Engineer: The target is a DUF6980 domain-containing protein: MKEHNCKEMRLFLLNPERPIKYEPVFREYYIEIKGSFNVITMAYCPWCGTKLPKELRGEFFDILDEQGIETDIGEYTKDERIPAEFRTDEWWKKRGL

The starting nanobody, numbered sequentially along its chain, is: ELQLVESGGGLVQAGGSLTVSCAASGRTKNVHFMGWSRQAPGKERELVAGIYDFGATRYADSVKGRFTISRDNAKNTLYLQMNSLKPEDTAMYYCAAVVYPGGQPPIPDNIIYWGQGTQVTVSG

A model of the two together, with the target as the first chain:
């Protein structure tokens, strides 16, 4: 399973005011807690019950480390030291993750 | 052992501007979200502004349009530009970093690292 996009998930994600979010670079489905620094990573889709695909944060940083690219605190989507494929979902799609 | 050190607090007149900074050092990988909370006397600590590692920002309603969060990747430093300051913005401002543990469900709680705070006082 590469991405989960059942009808209800897709429709819910369209409204940015809703607390359920999807970040394609890490393939993360998460819940924002209002007023809090915490987020909750989702394991299952609340509409269809499907187990959500594995998030890829560890893999992201491991691959960049192997390439000698520093990934300290930073906004990686705007960090020109990082190859363009890592600023979108291309890096994990190309690798069949 | 991620360490956060705030600076830039001070006394400013109402309507003025101030920038606070947060320098991060030590173990900085997997910091998923950085931001600022503030605590005024007799009140609970509240999220003021934050920025995700993928660049999206969050702001409390009370500061939208007046405060801007930004990050300098090369310096591992987070900034909060505060404009149009009001006396009710007076508080201790704390930098925070959220380390996301990742992994398989069940997912452990996030770990939050806090700085010691920098005081912002708005008079007038």
């Amino acid at each position: 399973m590469k991405e989960h996009n059942c009808k209800e998930m897709r429709l819910f994600l369209l409204n940015p005011e809703r607390p359920i979010k999807y970040e394609p670079v890490f393939r993360e489905y998460y819940i924002e807690i209002k007023g809090s620094f915490n987020v909750i990573t989702m394991a299952y889709c609340p509409w269809c019950g499907t187990k959500l695909p594995k998030e890829l944060r560890g893999e992201f940083f491991d691959i960049l480390d192997e390439q000698g690219i520093e990934t300290d605190i930073g906004e990686y989507t705007k960090d020109e030291r990082i190859p363009a494929e890592f600023r979108t979902d291309e890096w994990w799609k190309k690798r069949g993750l | 052992e991620l360490q956060l050190v705030e600076s830039g607090g001070g006394l400013v007149q109402a309507g003025g501007s101030l920038t606070v900074s947060c320098a991060a050092s030590g173990r900085t990988k997997n910091v998923h979200f950085m931001g600022w909370s503030r605590q005024a006397p007799g009140k609970e600590r509240e999220l003021v502004a934050g920025i995700y590692d993928f660049g999206a920002t969050r702001y409390a309603d009370s500061v939208k349009g007046r405060f801007t969060i930004s990050r300098d990747n090369a310096k591992n430093t987070l900034y909060l530009q505060m404009n149009s300051l009001k006396p009710e913005d007076t508080a201790m401002y704390y930098c925070a970093a959220v380390v996301y543990p990742g992994g398989q469900p069940p997912i452990p709680d996030n770990i939050i690292y806090w700085g010691q705070g920098t005081q912002v006082t708005v008079s007038g």

Analyst: All structures and outcomes here are a model's predictions, plausible but unconfirmed by measurement.

Engineer: In the binder's CDR1, Gly35 only grazes the target's Phe37. What does Gly35 to Asn do?

Analyst: It is strongly disfavored by the calculation, so the starting design remains the template. The model finds no reliable placement for this variant. There may be too little room for a side chain here.

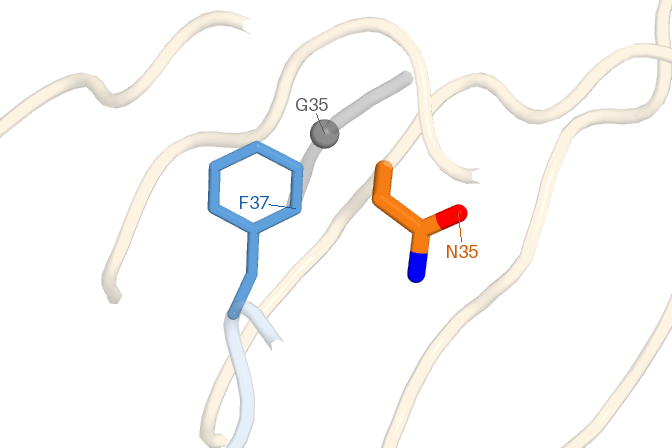
Gly35 to Asn beside target Phe37, with the old residue in gray, the new one in orange and the target in blue. Only one of the repeated predictions is pictured each time, with dashes for its possible hydrogen bonds; the text counts only contacts that most of the models share.

Engineer: Val98, in CDR3, rests against that same Phe37. How does Val98 to Tyr fare?

Analyst: Predicted affinity is about the same, and Val stays. The tyrosine lies against target Asn38 instead. Binder Tyr52 gains contact with target Val39 but loses its hydrogen bond to target Glu32, so gains and losses may cancel.

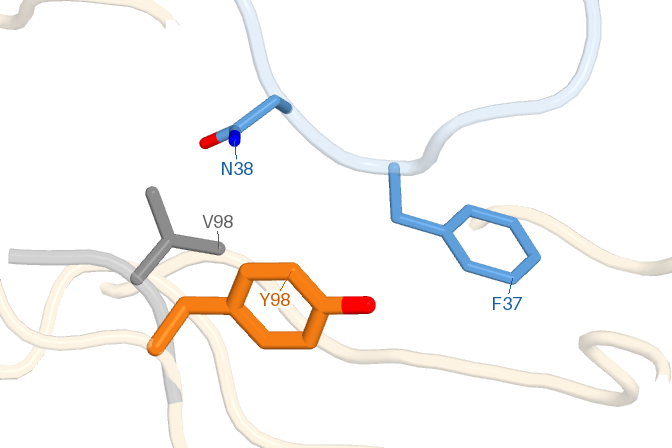
Val98 to Tyr, with target Phe37 and Asn38.

Engineer: Back at Gly35, on the edge of target Phe37, what about Gly35 to Thr?

Analyst: That variant is less likely to bind, by the model, and is set aside. Again no dependable complex emerges. With both Asn and Thr disfavored, I infer that the position needs glycine's small size or backbone freedom.

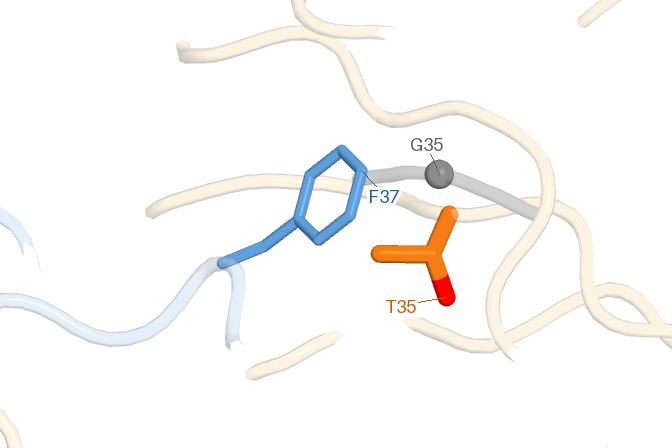
Gly35 to Thr, with target Phe37.

Engineer: Arg58 in CDR2 leans on target Glu32 and hydrogen-bonds to the backbone of target Ile33 and Ser36, while Ile107 in CDR3 contacts target Thr41. What comes of Arg58 to Lys with Ile107 to Ser?

Analyst: The calculation is indifferent, and neither is kept. Lys preserves the backbone hydrogen bonds, which suggests that either long, positive donor serves. Ser107 has no lasting target contact, but binder Tyr52 and Pro106 both reach target Val39, perhaps compensating.

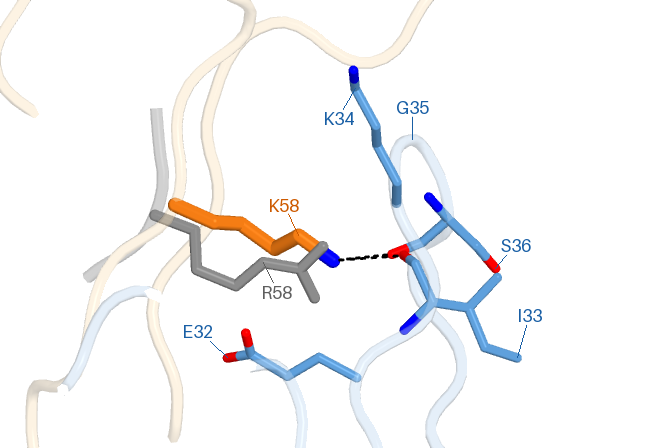
Arg58 to Lys, with the target stretch from Glu32 to Ser36.

Engineer: And Val98 to Ile, where the valine touches target Phe37?

Analyst: Expected affinity hardly moves, so the template stands. Ile keeps the Phe37 contact and extends to target Asn38, while binder Tyr52 again loses its bond to target Glu32. The site seems to accept larger side chains without rewarding them.

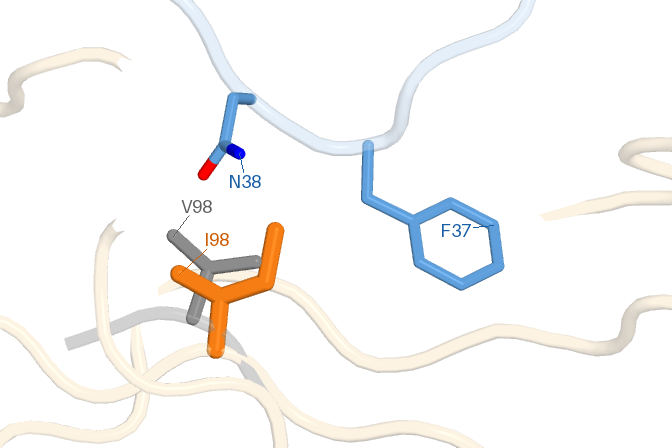
Val98 to Ile, with target Phe37 and Asn38.

Engineer: His32 in CDR1 lies against target Arg57 and hydrogen-bonds to it. What happens with His32 to Tyr?

Analyst: This is expected to enhance affinity, and it becomes the template. Tyr gives up that hydrogen bond but touches both Arg57 and Val39 of the target. Binder Tyr52 and Pro106 also meet Val39, and binder Pro105 meets target Thr41. The larger ring probably improves packing on this strand enough to outweigh a lost salt bridge between binder Lys29 and target Asp65.

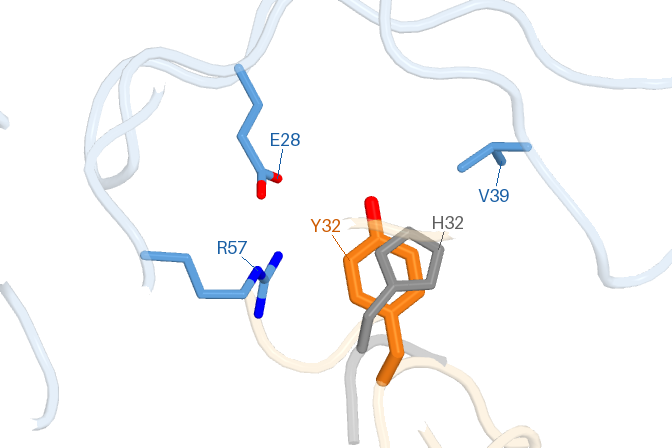
His32 to Tyr, with target Glu28, Val39 and Arg57.

Engineer: Pro108 in CDR3 makes no consistent contact with the target. Does Pro108 to Asp matter?

Analyst: By the model, binding is about as likely as before, and Pro stays. Asp finds no stable partner either, which may be why the added charge makes so little difference.

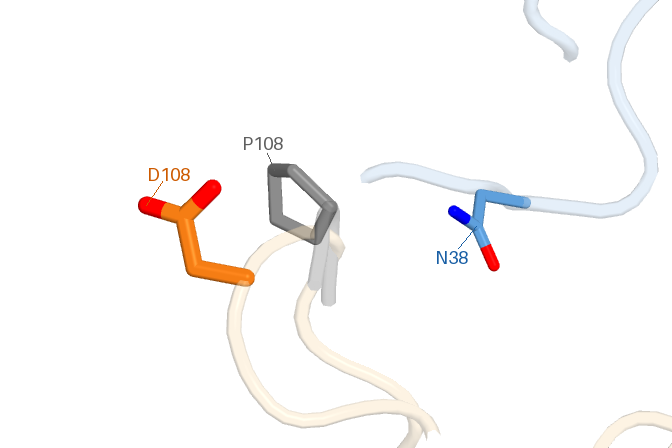
Pro108 to Asp, with target Asn38.

Engineer: In this template, Ile107 just brushes target Asn38 and Val39, and Asn110, also in CDR3, brushes that Asn38. What about Ile107 to Ser with Asn110 to Asp?

Analyst: The pair is favored by the calculation, and both mutations enter the template. Ser107 remains peripheral, while Asp110 forms a backbone hydrogen bond with target Asn38. Binder Tyr32 leaves target Arg57 and bonds to the backbone of target Val39, and binder Thr28 pairs backbones with target Ile73. The loops may be seating better, though neither mutation can be credited alone.

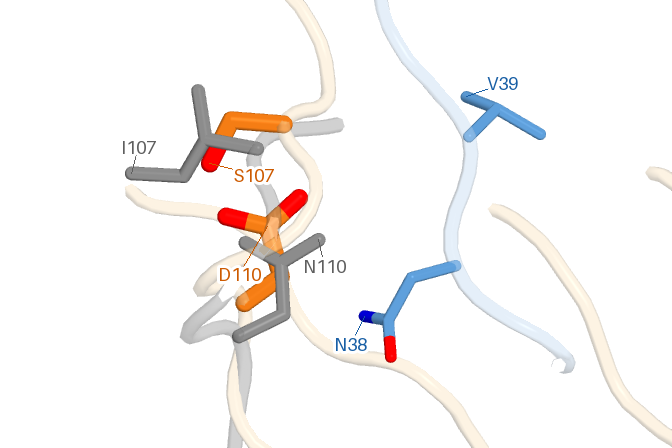
Ile107 to Ser and Asn110 to Asp, with target Asn38 and Val39.

Engineer: Pro108 now rests on target Ile40. How does Pro108 to Tyr compare?

Analyst: It leaves predicted affinity essentially unchanged and is not adopted. Tyr keeps the Ile40 contact and pairs its backbone with target Val39, as binder Pro106 does with target Thr41. The contacts don't explain why these extra bonds bring no gain.

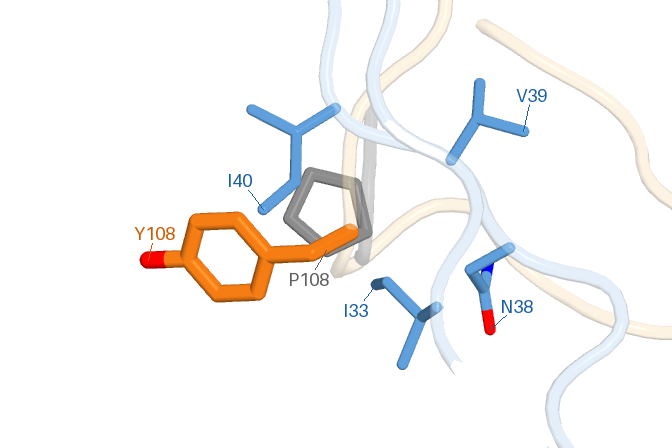
Pro108 to Tyr, with target Ile33, Asn38, Val39 and Ile40.

Engineer: Asp110 has its backbone hydrogen bond with target Asn38. What does Asp110 to Ile do?

Analyst: It is expected to reduce affinity, so Asp stays. Ile sits against Asn38 without the hydrogen bond. The bonds from binder Thr28 to target Ile73 and from binder Tyr32 to target Val39 also disappear. A small polar residue probably suits this spot better than a branched hydrophobic one.

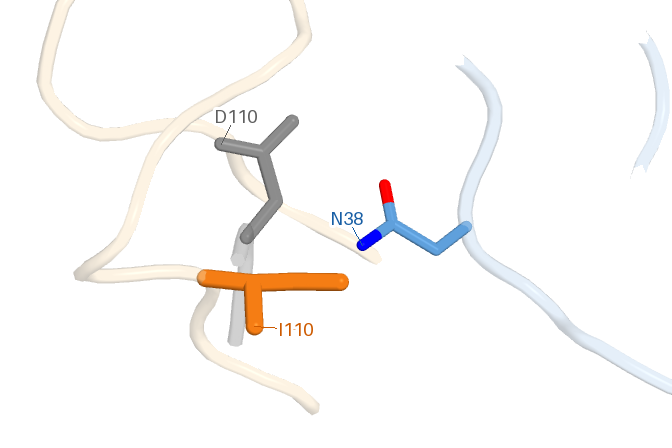
Asp110 to Ile, with target Asn38.

Engineer: In CDR2, Asp53 touches target Phe26 and Tyr76, pairs backbones with that Tyr76, and forms a salt bridge with target Arg57. Binder Gly55 skims target Glu75 and Thr77. What follows from Asp53 to Val with Gly55 to Tyr?

Analyst: The model makes this variant far less likely to bind, and the template holds. The binder shifts on the target. Val53 retains only the Phe26 contact, and Tyr55 scarcely reaches target Thr77 and Lys78. Losing the charged anchor is a plausible cause, but the bulk replacing glycine could also contribute.

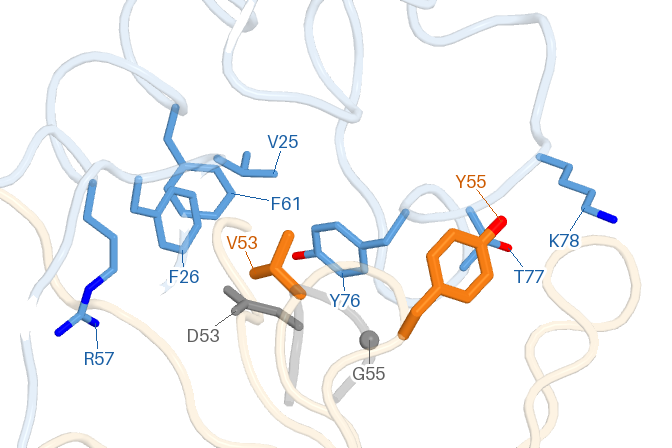
Asp53 to Val and Gly55 to Tyr, with target residues including Phe26, Arg57, Tyr76, Thr77 and Lys78.

Engineer: Ile51 in CDR2 contacts target Glu75, and Pro105 in CDR3 contacts target Thr41 and Glu55. What about Ile51 to Lys with Pro105 to Leu?

Analyst: The calculation heavily disfavors them, and both are dropped. Lys adds a salt bridge with Glu75, while Leu keeps Thr41 and trades Glu55 for target Glu28. Binder Tyr32 and Tyr52, however, lose their hydrogen bonds to the target. Lys may disturb local packing, or CDR3 may miss proline's rigidity; this variant cannot separate the two.

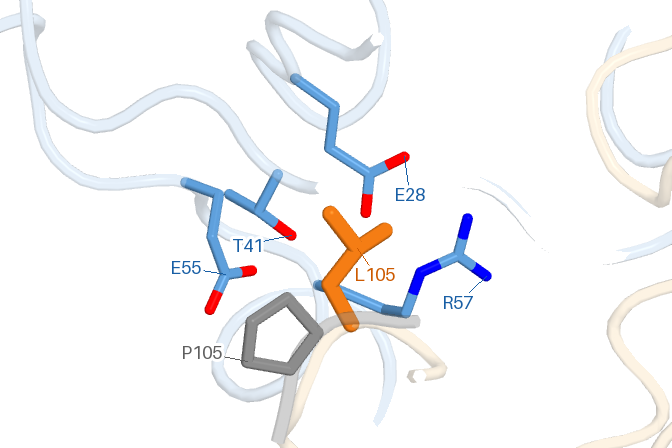
Pro105 to Leu, with target Glu28, Thr41, Glu55 and Arg57.

Engineer: Binder Tyr32 lies on target Val39 and bonds to its backbone. How does Tyr32 to Thr turn out?

Analyst: It is expected to reduce affinity sharply, so Tyr is retained. Thr makes only glancing contact with target Arg57, and binder Tyr52 loses its bond to target Glu32. Taken with histidine, this suggests that the position needs tyrosine's length to reach the Val39 strand.

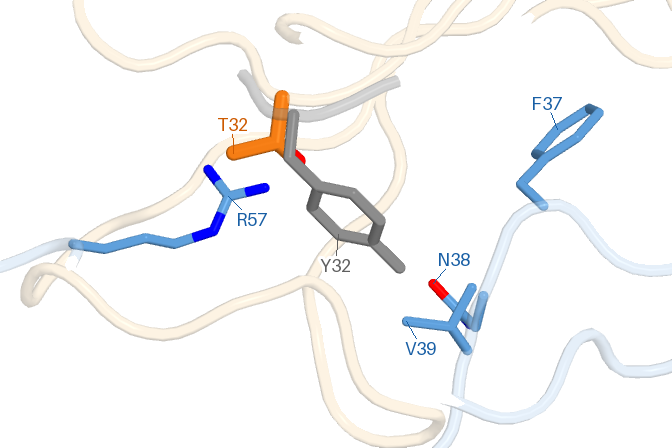
Tyr32 to Thr, with target Phe37, Asn38, Val39 and Arg57.

Engineer: Phe33 in CDR1 presses against target Phe37. What about Phe33 to Leu?

Analyst: This variant is more likely to bind, by the model, and becomes the template. Leu still contacts Phe37. Binder Tyr52 gains contact with target Tyr30, and binder Ile112 with target Asn38, although binder Asp61 comes near the similarly charged target Glu17. A smaller hydrophobic side chain may let the surrounding surfaces fit more closely.

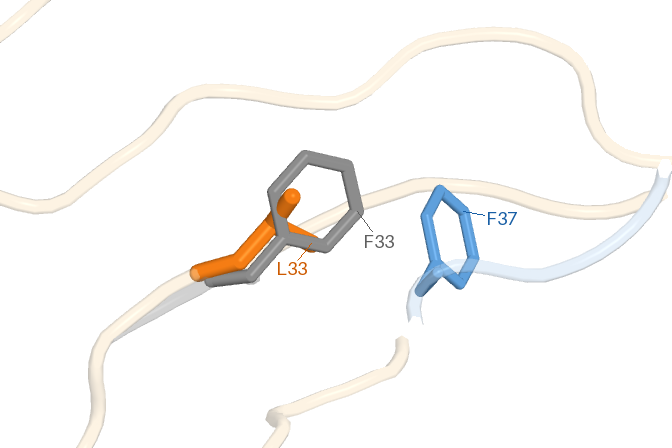
Phe33 to Leu, with target Phe37.

Engineer: Binder Asp53 still holds target Phe26, Tyr76 and Arg57. What does Asp53 to Asn do?

Analyst: A large drop in affinity is expected, and Asp stays. Asn keeps the packing and the backbone bond with Tyr76, but the salt bridge with Arg57 is gone, as are the hydrogen bonds from binder Thr28 and Tyr32. Since the two side chains are so alike in shape, the negative charge is probably what matters.

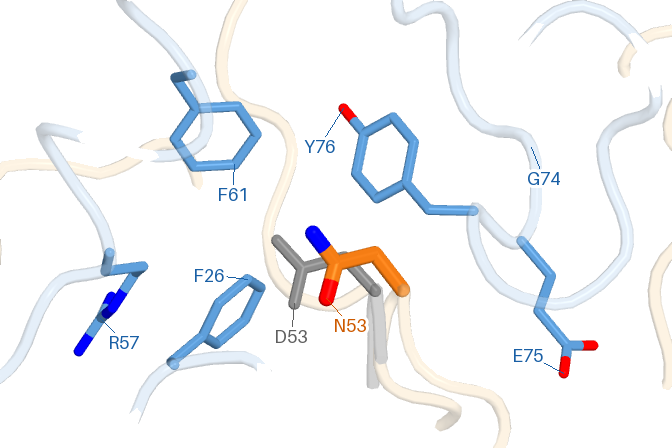
Asp53 to Asn, with target residues including Phe26, Arg57 and Tyr76.

Engineer: Tyr52 in CDR2 sits against target Tyr30 and Val39 and hydrogen-bonds to target Glu32, while binder Pro108 touches target Ile40. What comes of Tyr52 to Ser with Pro108 to Met?

Analyst: Together they are strongly disfavored by the calculation, and the template is unchanged. Ser52 has no sustained contact, whereas Met108 keeps Ile40 and adds a backbone hydrogen bond with target Asn38. Because position 108 tolerates Asp and Tyr in earlier templates, I suspect the loss of Tyr52, though that mutation is not isolated.

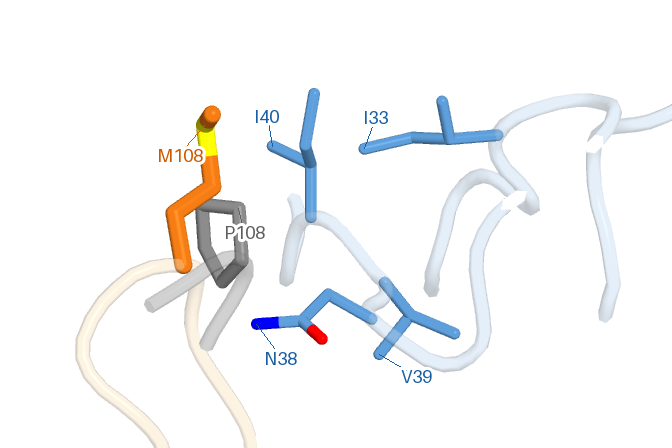
Pro108 to Met, with target Ile33, Asn38, Val39 and Ile40.

Engineer: Tyr100 in CDR3 lies against target Arg57. How does Tyr100 to Asp fare?

Analyst: Binding becomes less likely in the model, so Tyr remains. Despite its opposite charge, Asp forms no steady contact with Arg57 or any other target residue, and binder Thr28 and Tyr32 lose their hydrogen bonds. Asp is probably too short to replace a ring lying along the arginine.

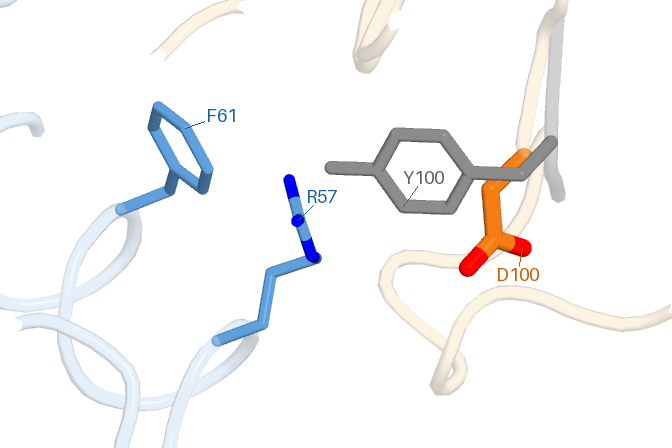
Tyr100 to Asp, with target Arg57 and Phe61.

Engineer: Which design comes out best overall?

Analyst: The one carrying His32 to Tyr, Phe33 to Leu, Ile107 to Ser and Asn110 to Asp. The calculation favors it far above the start and is confident of its interface. Its sequence is: ELQLVESGGGLVQAGGSLTVSCAASGRTKNVYLMGWSRQAPGKERELVAGIYDFGATRYADSVKGRFTISRDNAKNTLYLQMNSLKPEDTAMYYCAAVVYPGGQPPSPDDIIYWGQGTQVTVSG

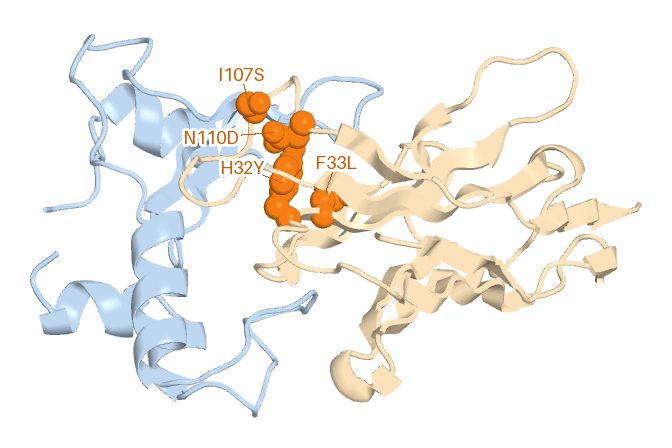
The whole final complex, with the target in pale blue, the binder in pale orange and the side chains that differ from the start as orange spheres.

Engineer: What does this target want from a binder?

Analyst: The predictions favor a negative charge at binder position 53 and an aromatic ring at 100, both meeting Arg57 on a target helix. They favor Tyr32 reaching the target's Val39 strand, and probably Tyr52 spanning target Tyr30, Glu32 and Val39. Around the target's Phe37 loop, they prefer leucine at binder position 33, glycine at 35 and aspartate at 110, the last alongside Ser107. Binder Thr28, Val31, Met34 and framework Arg71 gather on target Ile73, though no variant tests them.

Positions 98 and 108 appear tolerant, and 58 appears to accept Lys. The predictions argue against neutralizing Asp53, shortening the interface tyrosines, enlarging Gly35 or making 110 hydrophobic, and against combining Lys51 with Leu105, even though that adds a salt bridge.